Student: The target is a homolog of the endonuclease VapC from Halobacteria, possibly a single domain of it: MQVVCIDSNIVLAARNANAKRHDDATAIFNAVDTGELPRGRLTNYVIPEILHPLQKRISKAAASDTLDRLQSSRGFEFVYVSKAVHLYGEQLFRTYEASSGPEWVDSILAAYMQSEDIEYIYSFDDDFDVFDNVTRLTTATNPFKPD

The starting minibinder is: SKKAKELRKKVQEILARHMWRVVKLENKFMRKVEENGRNGIDEHKKEFVGGVLQVLADLFKALLKETKNLKIAKAPFKAFARKAGEVVEEVQNV

The two are predicted to dock like this:
Amino acid sequence: MQVVCIDSNIVLAARNANAKRHDDATAIFNAVDTGELPRGRLTNYVIPEILHPLQKRISKAAASDTLDRLQSSRGFEFVYVSKAVHLYGEQLFRTYEASSGPEWVDSILAAYMQSEDIEYIYSFDDDFDVFDNVTRLTTATNPFKPD
Amino acid sequence: SKKAKELRKKVQEILARHMWRVVKLENKFMRKVEENGRNGIDEHKKEFVGGVLQVLADLFKALLKETKNLKIAKAPFKAFARKAGEVVEEVQNV
């Protein structure tokens, strides 16, 4: 089955018309939502990275609306990270000691992707590039149907 | 020191490789449950536990070989074993 992971910054940029990458983000979001791209997995670690900024910077109603849209979409799938995967992600996080190394959520998501044999993530965060198992995409290109 | 930082990094890499093995064991167990339901589940649980015990044995050997010091190897081993035990407990409750 062809699936991809979706990072929080795709959803945030799609919800913000002033975001620098808004056009790329909306193209990705809409293509996942309509099935033009593979089903997009949102882990339980990514959800707070979406909802907290929306609630804090816009409103609780905006956060609730975004959650409703994601939950009603057939293109997005909410998934939960197991304890073993979480613990593996913690070890990945600790392996990259530099202050510029991957953040906690990035490391957990990389571990999840490795565990599920998922190669592709849509994200504007180049911190994912340190993970050998991860190929990062920044436009609405379908990695399973290259031109 | 530089040597202490290098050893700490190598220890973290050893821990990561062994926790990945626990993830693979969990994935194998879950696939068997998906395929068979509860049929044979006690046997699948035993296979998982046996695998984790092997991971622990291999981990201690790897840590001792890298650190060349029982005291230094013992602390990260005990921390790992505690975490792996939490995974075992969850699998046993499936």

Tutor: All structures and binding effects here are computed by a model, not measured.

Student: Is Val23Phe with Val87Leu bad news for the binder?

Tutor: Yes, predicted binding is far worse. In the parent sequence, Val23 rests against the target's Ala84, Val85 and Tyr88, and Val87 also meets Ala84. The variant has no reliable placement, perhaps because larger side chains crowd this patch.

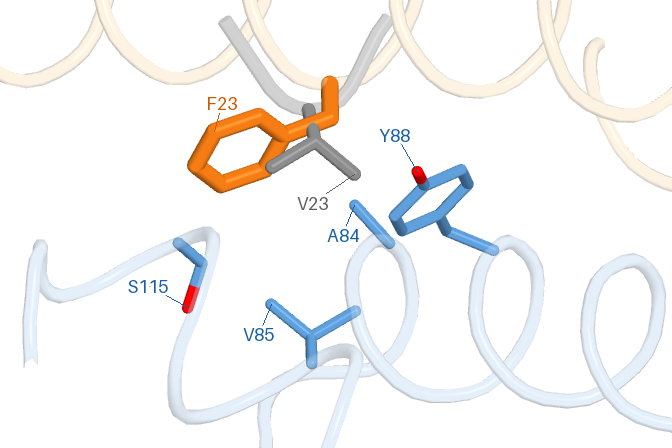
Val23Phe near target Ala84, Val85 and Tyr88, with the old side chain gray, the new one orange and target residues blue. Here and below, any dashes link polar atoms that lie close in one sampled model; the text follows the consensus of the predictions, so the two can differ.

Student: Is Gln12Met with Val87Met deleterious to binding?

Tutor: Yes, severely so in the prediction, again leaving no trustworthy pose. Gln12 originally lies against the target's Arg94. Both rounds enlarge Val87, suggesting limited room there, though neither tests it alone.

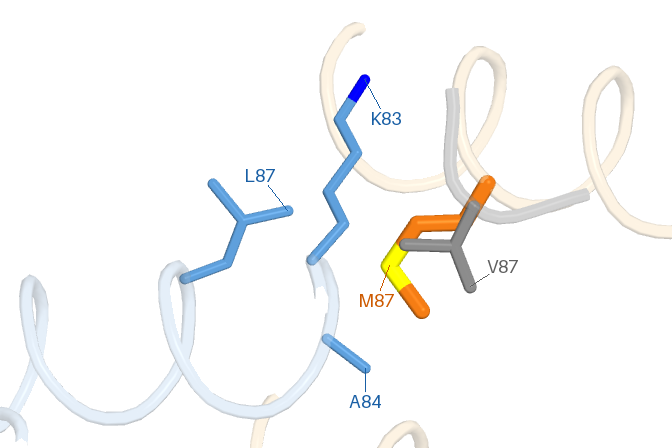
Val87Met beside target Lys83, Ala84 and Leu87.

Student: How does Ala16Gly with Asn27Gln fare against the parent sequence?

Tutor: About equally in the model, so the parent stays. Position 16 only grazes the target either way. Asn27 hydrogen-bonds to both backbone and side chain of the target's Ser115; the longer glutamine keeps the backbone bond and leans on that serine.

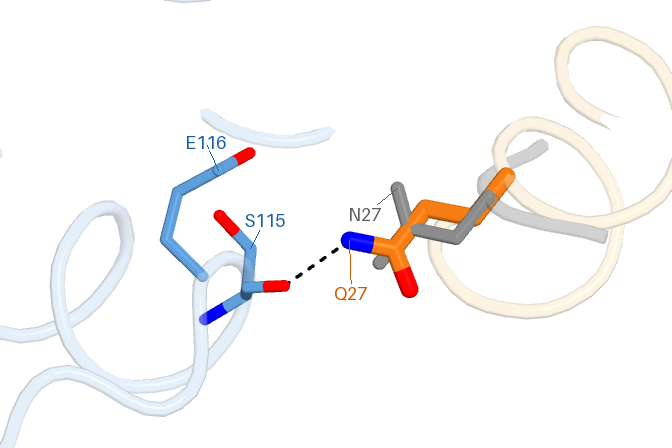
Asn27Gln beside target Ser115 and Glu116.

Student: How does Leu15Glu with Trp20Leu alter recognition?

Tutor: Predicted recognition worsens. Trp20 spans the target's Tyr88, Gln114 and Ser115, whereas leucine reaches only Tyr88. Glu15 gains a hydrogen bond to target Gln91, and binder Lys24 bonds with target Gln114 and Asp117, but binder Gln12 and Asn27 lose contacts. The new polar links apparently cannot replace the broad ring.

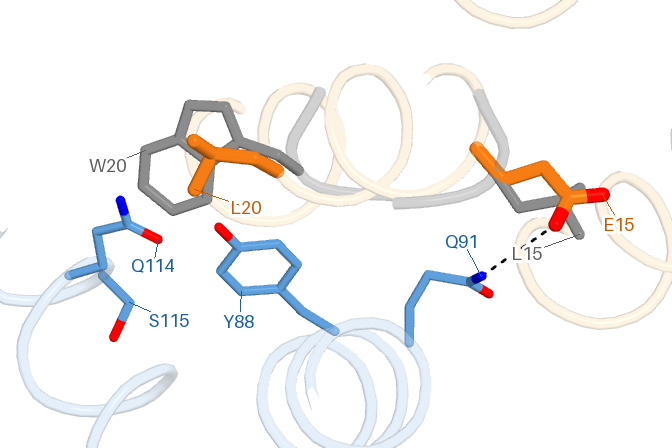
Trp20Leu and Leu15Glu with target Tyr88, Gln91, Gln114 and Ser115.

Student: How would Glu26Val with Pro76Asn change the interaction?

Tutor: It is expected to strengthen it, and this becomes the parent sequence. Glu26 hydrogen-bonds to the target's Ser82 and lies against Ala84; valine merely brushes Ala84. Position 76 makes no lasting target contact, so the contacts don't explain the gain. Removing proline might steady the third helix.

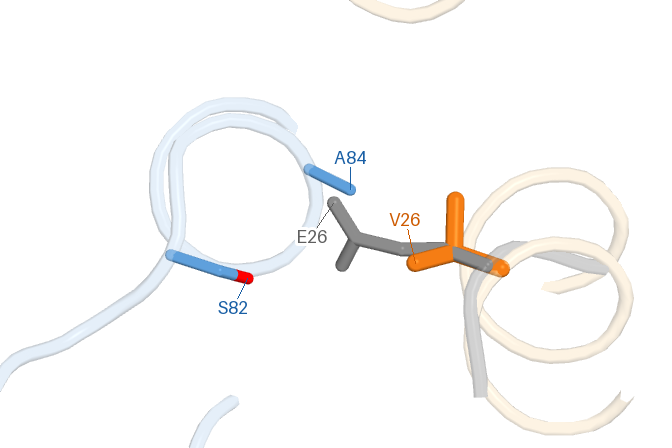
Glu26Val beside target Ser82 and Ala84.

Student: Is Gln12Asp with Glu13Phe bad news?

Tutor: Neither good nor bad, by prediction, and it is not kept. Aspartate sits against the target's Arg94 as glutamine does, and position 13 still just skims target Thr95.

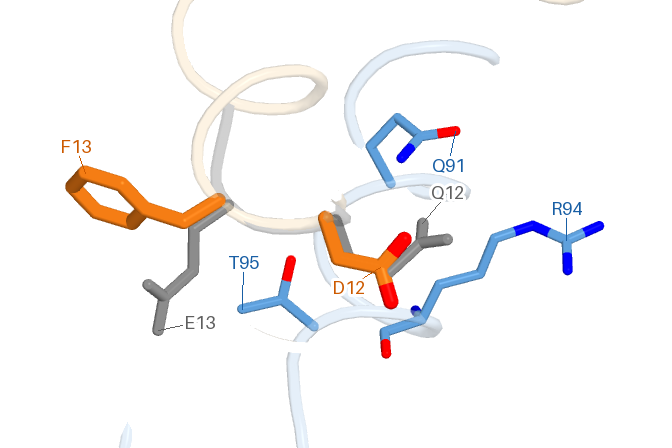
Gln12Asp and Glu13Phe near target Gln91, Arg94 and Thr95.

Student: Is Glu86Asp with Glu90Leu deleterious?

Tutor: Yes, computed binding weakens. Both binder glutamates form salt bridges with the target's Lys83. The shorter aspartate hardly reaches it, and leucine touches it but has no charge. Losing both bridges together is the likely cost.

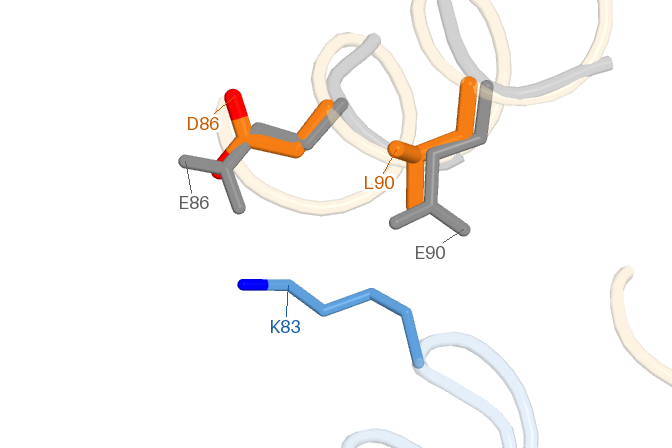
Glu90Leu and Glu86Asp around target Lys83.

Student: How does Gln12Asn with Val26Tyr fare?

Tutor: Better in the prediction, so both mutations enter the parent sequence. Asn12 stays against the target's Arg94 and adds a hydrogen bond to its backbone, while Tyr26 settles onto target Ala84, which valine only brushed. Either could drive the gain, which comes although binder Glu90 loses its packing and salt bridge with target Lys83.

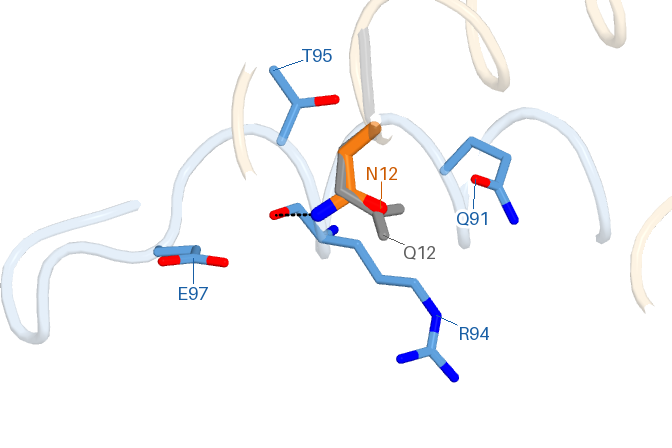
Gln12Asn near target Gln91, Arg94, Thr95 and Glu97.

Student: How does Trp20His with Tyr26His alter recognition?

Tutor: Modelled recognition worsens sharply. His26 still meets the target's Ala84, but His20 holds only Tyr88, giving up Gln114 and Ser115 as leucine did. Binder Val23 and Asn27 gain contacts with Ser115, yet the smaller ring at 20 probably leaves too much uncovered.

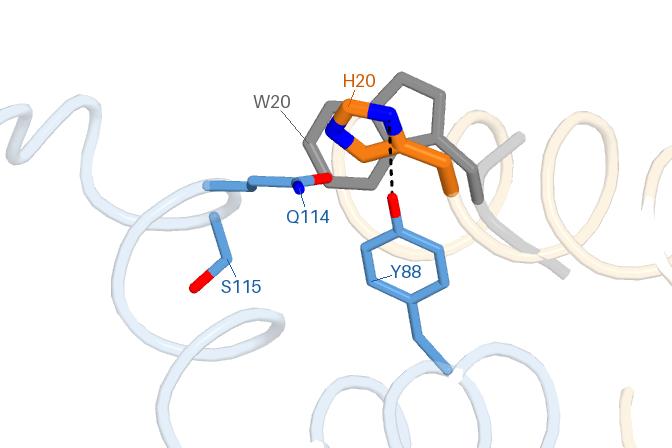
Trp20His with target Tyr88, Gln114 and Ser115.

Student: How would Lys78Arg with Gln92Leu change the interaction?

Tutor: It likely wouldn't, according to the model. Neither third-helix position engages the target consistently, before or after, and the parent stays.

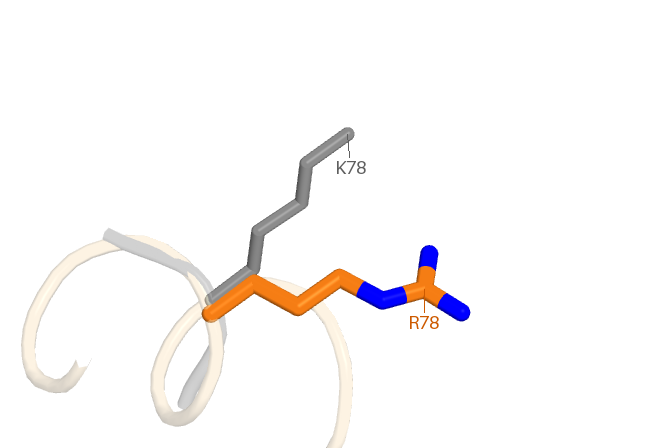
Lys78Arg, with no target residue close enough to draw.

Student: Is Gly50Glu with Ala79Lys bad news?

Tutor: No, the prediction hardly moves, and neither is kept. These second- and third-helix positions have no stable target contact, with or without the added charges.

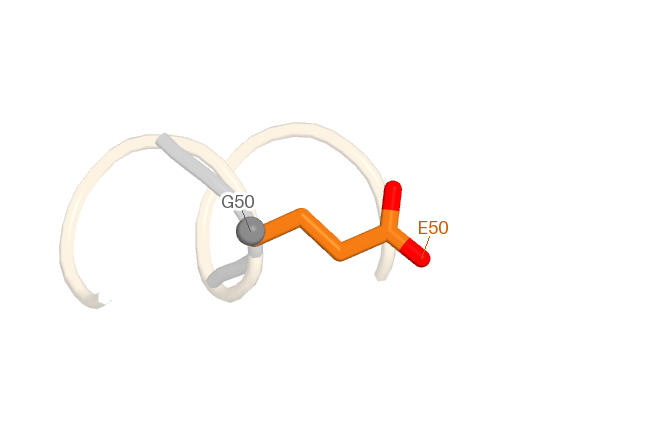
Gly50Glu, with no target residue within drawing range.

Student: Is Ala16His with Lys83Arg deleterious?

Tutor: Yes, predicted binding falls steeply, with no dependable pose. In the parent, Ala16 now nestles against the target's Gln91. The binder's Lys83 lies on target Leu87 and pairs with target Glu90, close to the positive Arg94. Histidine may be too bulky, or arginine may suit that charged spot poorly.

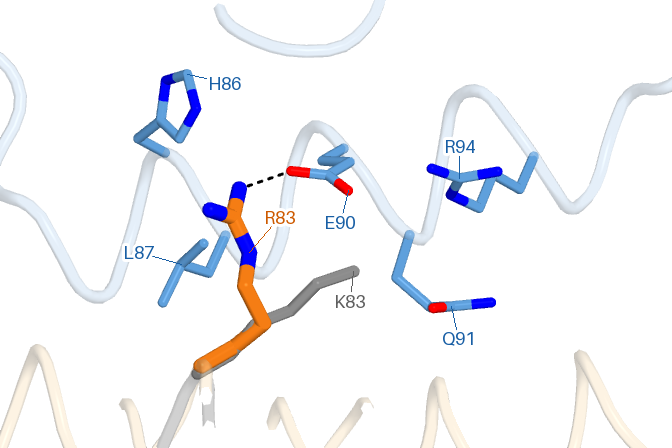
Binder Lys83Arg among target His86, Leu87, Glu90, Gln91 and Arg94.

Student: How does Glu13Pro with Gly51Glu fare?

Tutor: About equally in the model, leaving the parent unchanged. Position 13 still only grazes the target's Thr95, and 51 makes no persistent contact. Proline usually strains helices, but no clear penalty appears here.

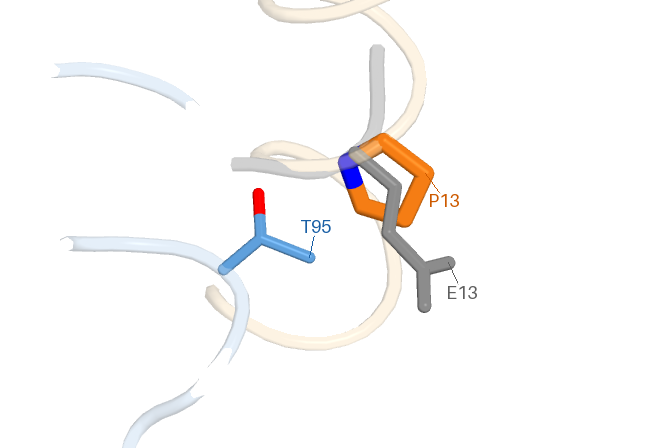
Glu13Pro near target Thr95.

Student: How does Leu15Tyr with Met19Trp alter recognition?

Tutor: Predicted recognition becomes much worse. Met19 lies on the target's Leu87 and Tyr88; tryptophan keeps both and adds Gln91. Tyr15 presses on Gln91 too, where leucine hardly touched. Binder Asn12 and Asn27 gain hydrogen bonds, but Ala16 loses its hold on Gln91. Two large rings may disturb a close fit despite the added contacts.

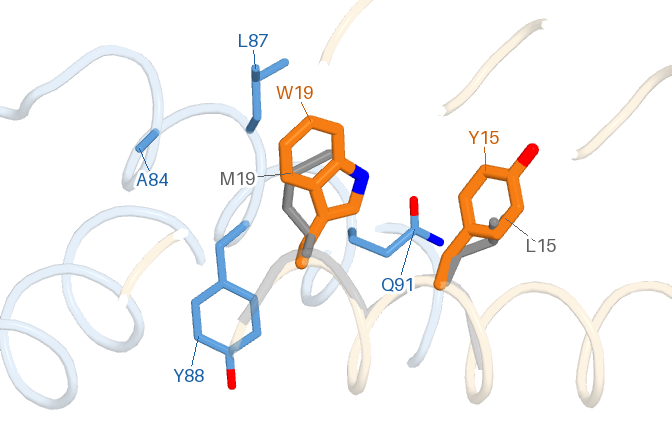
Met19Trp and Leu15Tyr with target Ala84, Leu87, Tyr88 and Gln91.

Student: How would Glu13Pro with Ala79Lys change the interaction?

Tutor: Little change is expected, as when each had another partner, so the parent stands. Pro13 skims the target's Thr95 like glutamate, and Lys79 finds no steady contact.

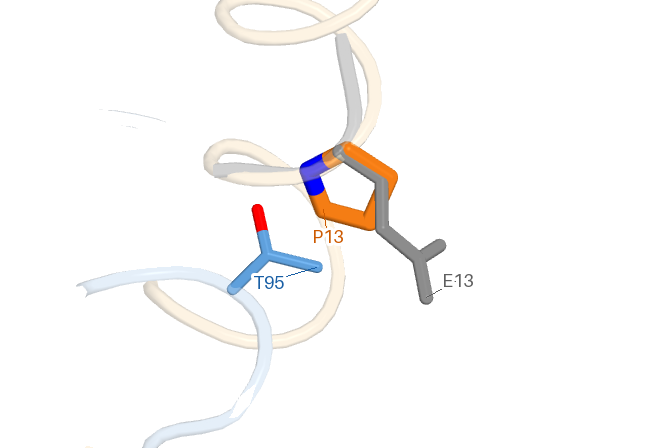
Glu13Pro alongside target Thr95.

Student: Is Leu15Val with Asn27Tyr bad news?

Tutor: Yes, the predicted loss is large. Asn27 hydrogen-bonds to the target's Ser115; tyrosine does too, while also bonding to Glu116 and lying against Val85, Ser115 and Glu116. Binder Val15 and Met19 both settle against target Gln91. These contacts don't explain the drop, though every round that changes Leu15 fares worse.

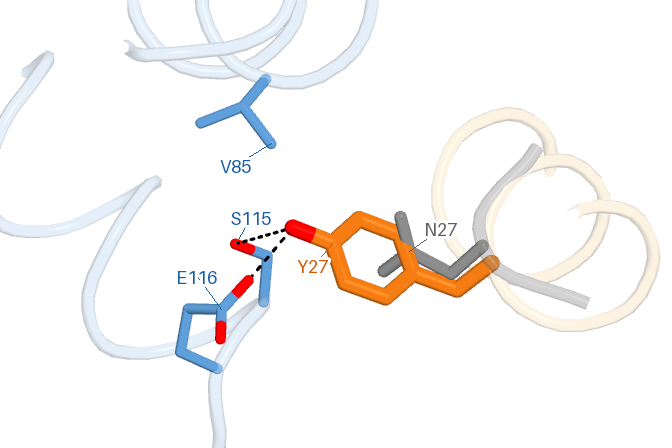
Asn27Tyr with target Val85, Ser115 and Glu116.

Student: Is Arg8Tyr with Lys83Tyr deleterious?

Tutor: Yes, strongly so in the model. The binder's Arg8 and Lys83 form salt bridges with the target's Glu97 and Glu90, respectively. Tyr8 merely rests on Glu97, while Tyr83 keeps the Leu87 contact and hydrogen-bonds to Glu90. Neutral rings seem poor substitutes for positive charges facing these glutamates.

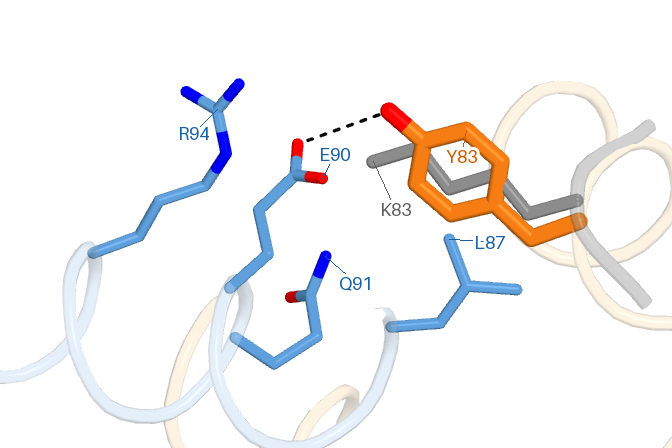
Binder Lys83Tyr with target Leu87, Glu90, Gln91 and Arg94.

Student: How does Trp20Val with Lys83Tyr fare?

Tutor: Far worse by prediction, with no credible pose to inspect. The variant gives up both the ring spanning the target's Tyr88, Gln114 and Ser115 and the charge that pairs with its Glu90. Either loss could be responsible.

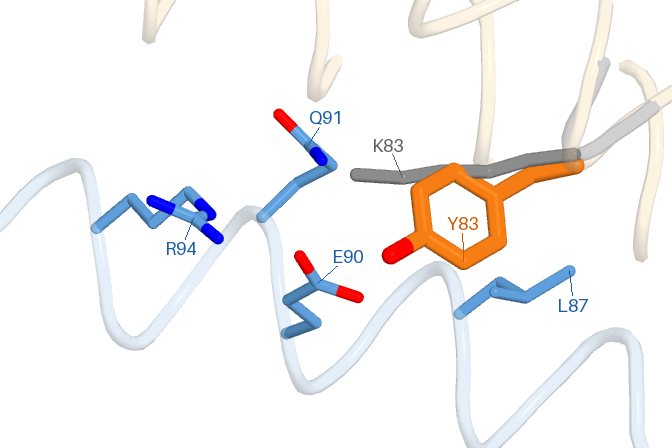
Binder Lys83Tyr laid onto the earlier design's pose, near target Leu87, Glu90, Gln91 and Arg94.

Student: Which design is best overall?

Tutor: The one carrying Gln12Asn, Glu26Tyr and Pro76Asn, predicted to bind far better than the start, with a confidently modelled interface: SKKAKELRKKVNEILARHMWRVVKLYNKFMRKVEENGRNGIDEHKKEFVGGVLQVLADLFKALLKETKNLKIAKANFKAFARKAGEVVEEVQNV

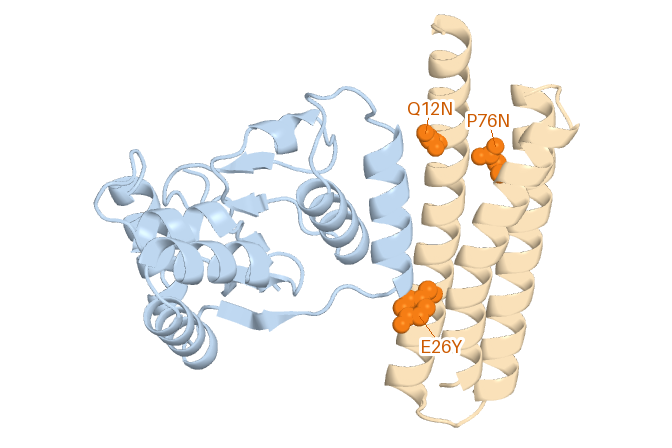
The final complex, with the target pale blue, the binder pale orange and side chains that differ from the start as orange spheres.

Student: What does this target want from a binder?

Tutor: The predictions favor a close-fitting hydrophobic core from the binder's first and third helices: Met19 on the target's Leu87 and Tyr88, a broad Trp20 across Tyr88, Gln114 and Ser115, and compact Val23 and Val87 by Ala84, with Tyr26 alongside. A small residue at 16 suits target Gln91.

Around that core, they favor amides, with Asn12 bonding to the backbone of target Arg94 and asparagine or glutamine at 27 meeting Ser115. They also favor the binder's positive Arg8 and Lys83 opposite target Glu97 and Glu90. Binder positions 13, 50, 51, 78, 79 and 92 tolerate the changes tried.

They disfavor shrinking Trp20, replacing Leu15 or the binder's Lys83, putting bulky rings at 8, 16, 19, 23 or 27, enlarging Val87, and removing both salt bridges to the target's Lys83 at once. Because mutations come in pairs, each single-position preference is an inference, and extra contacts alone do not ensure better predicted binding.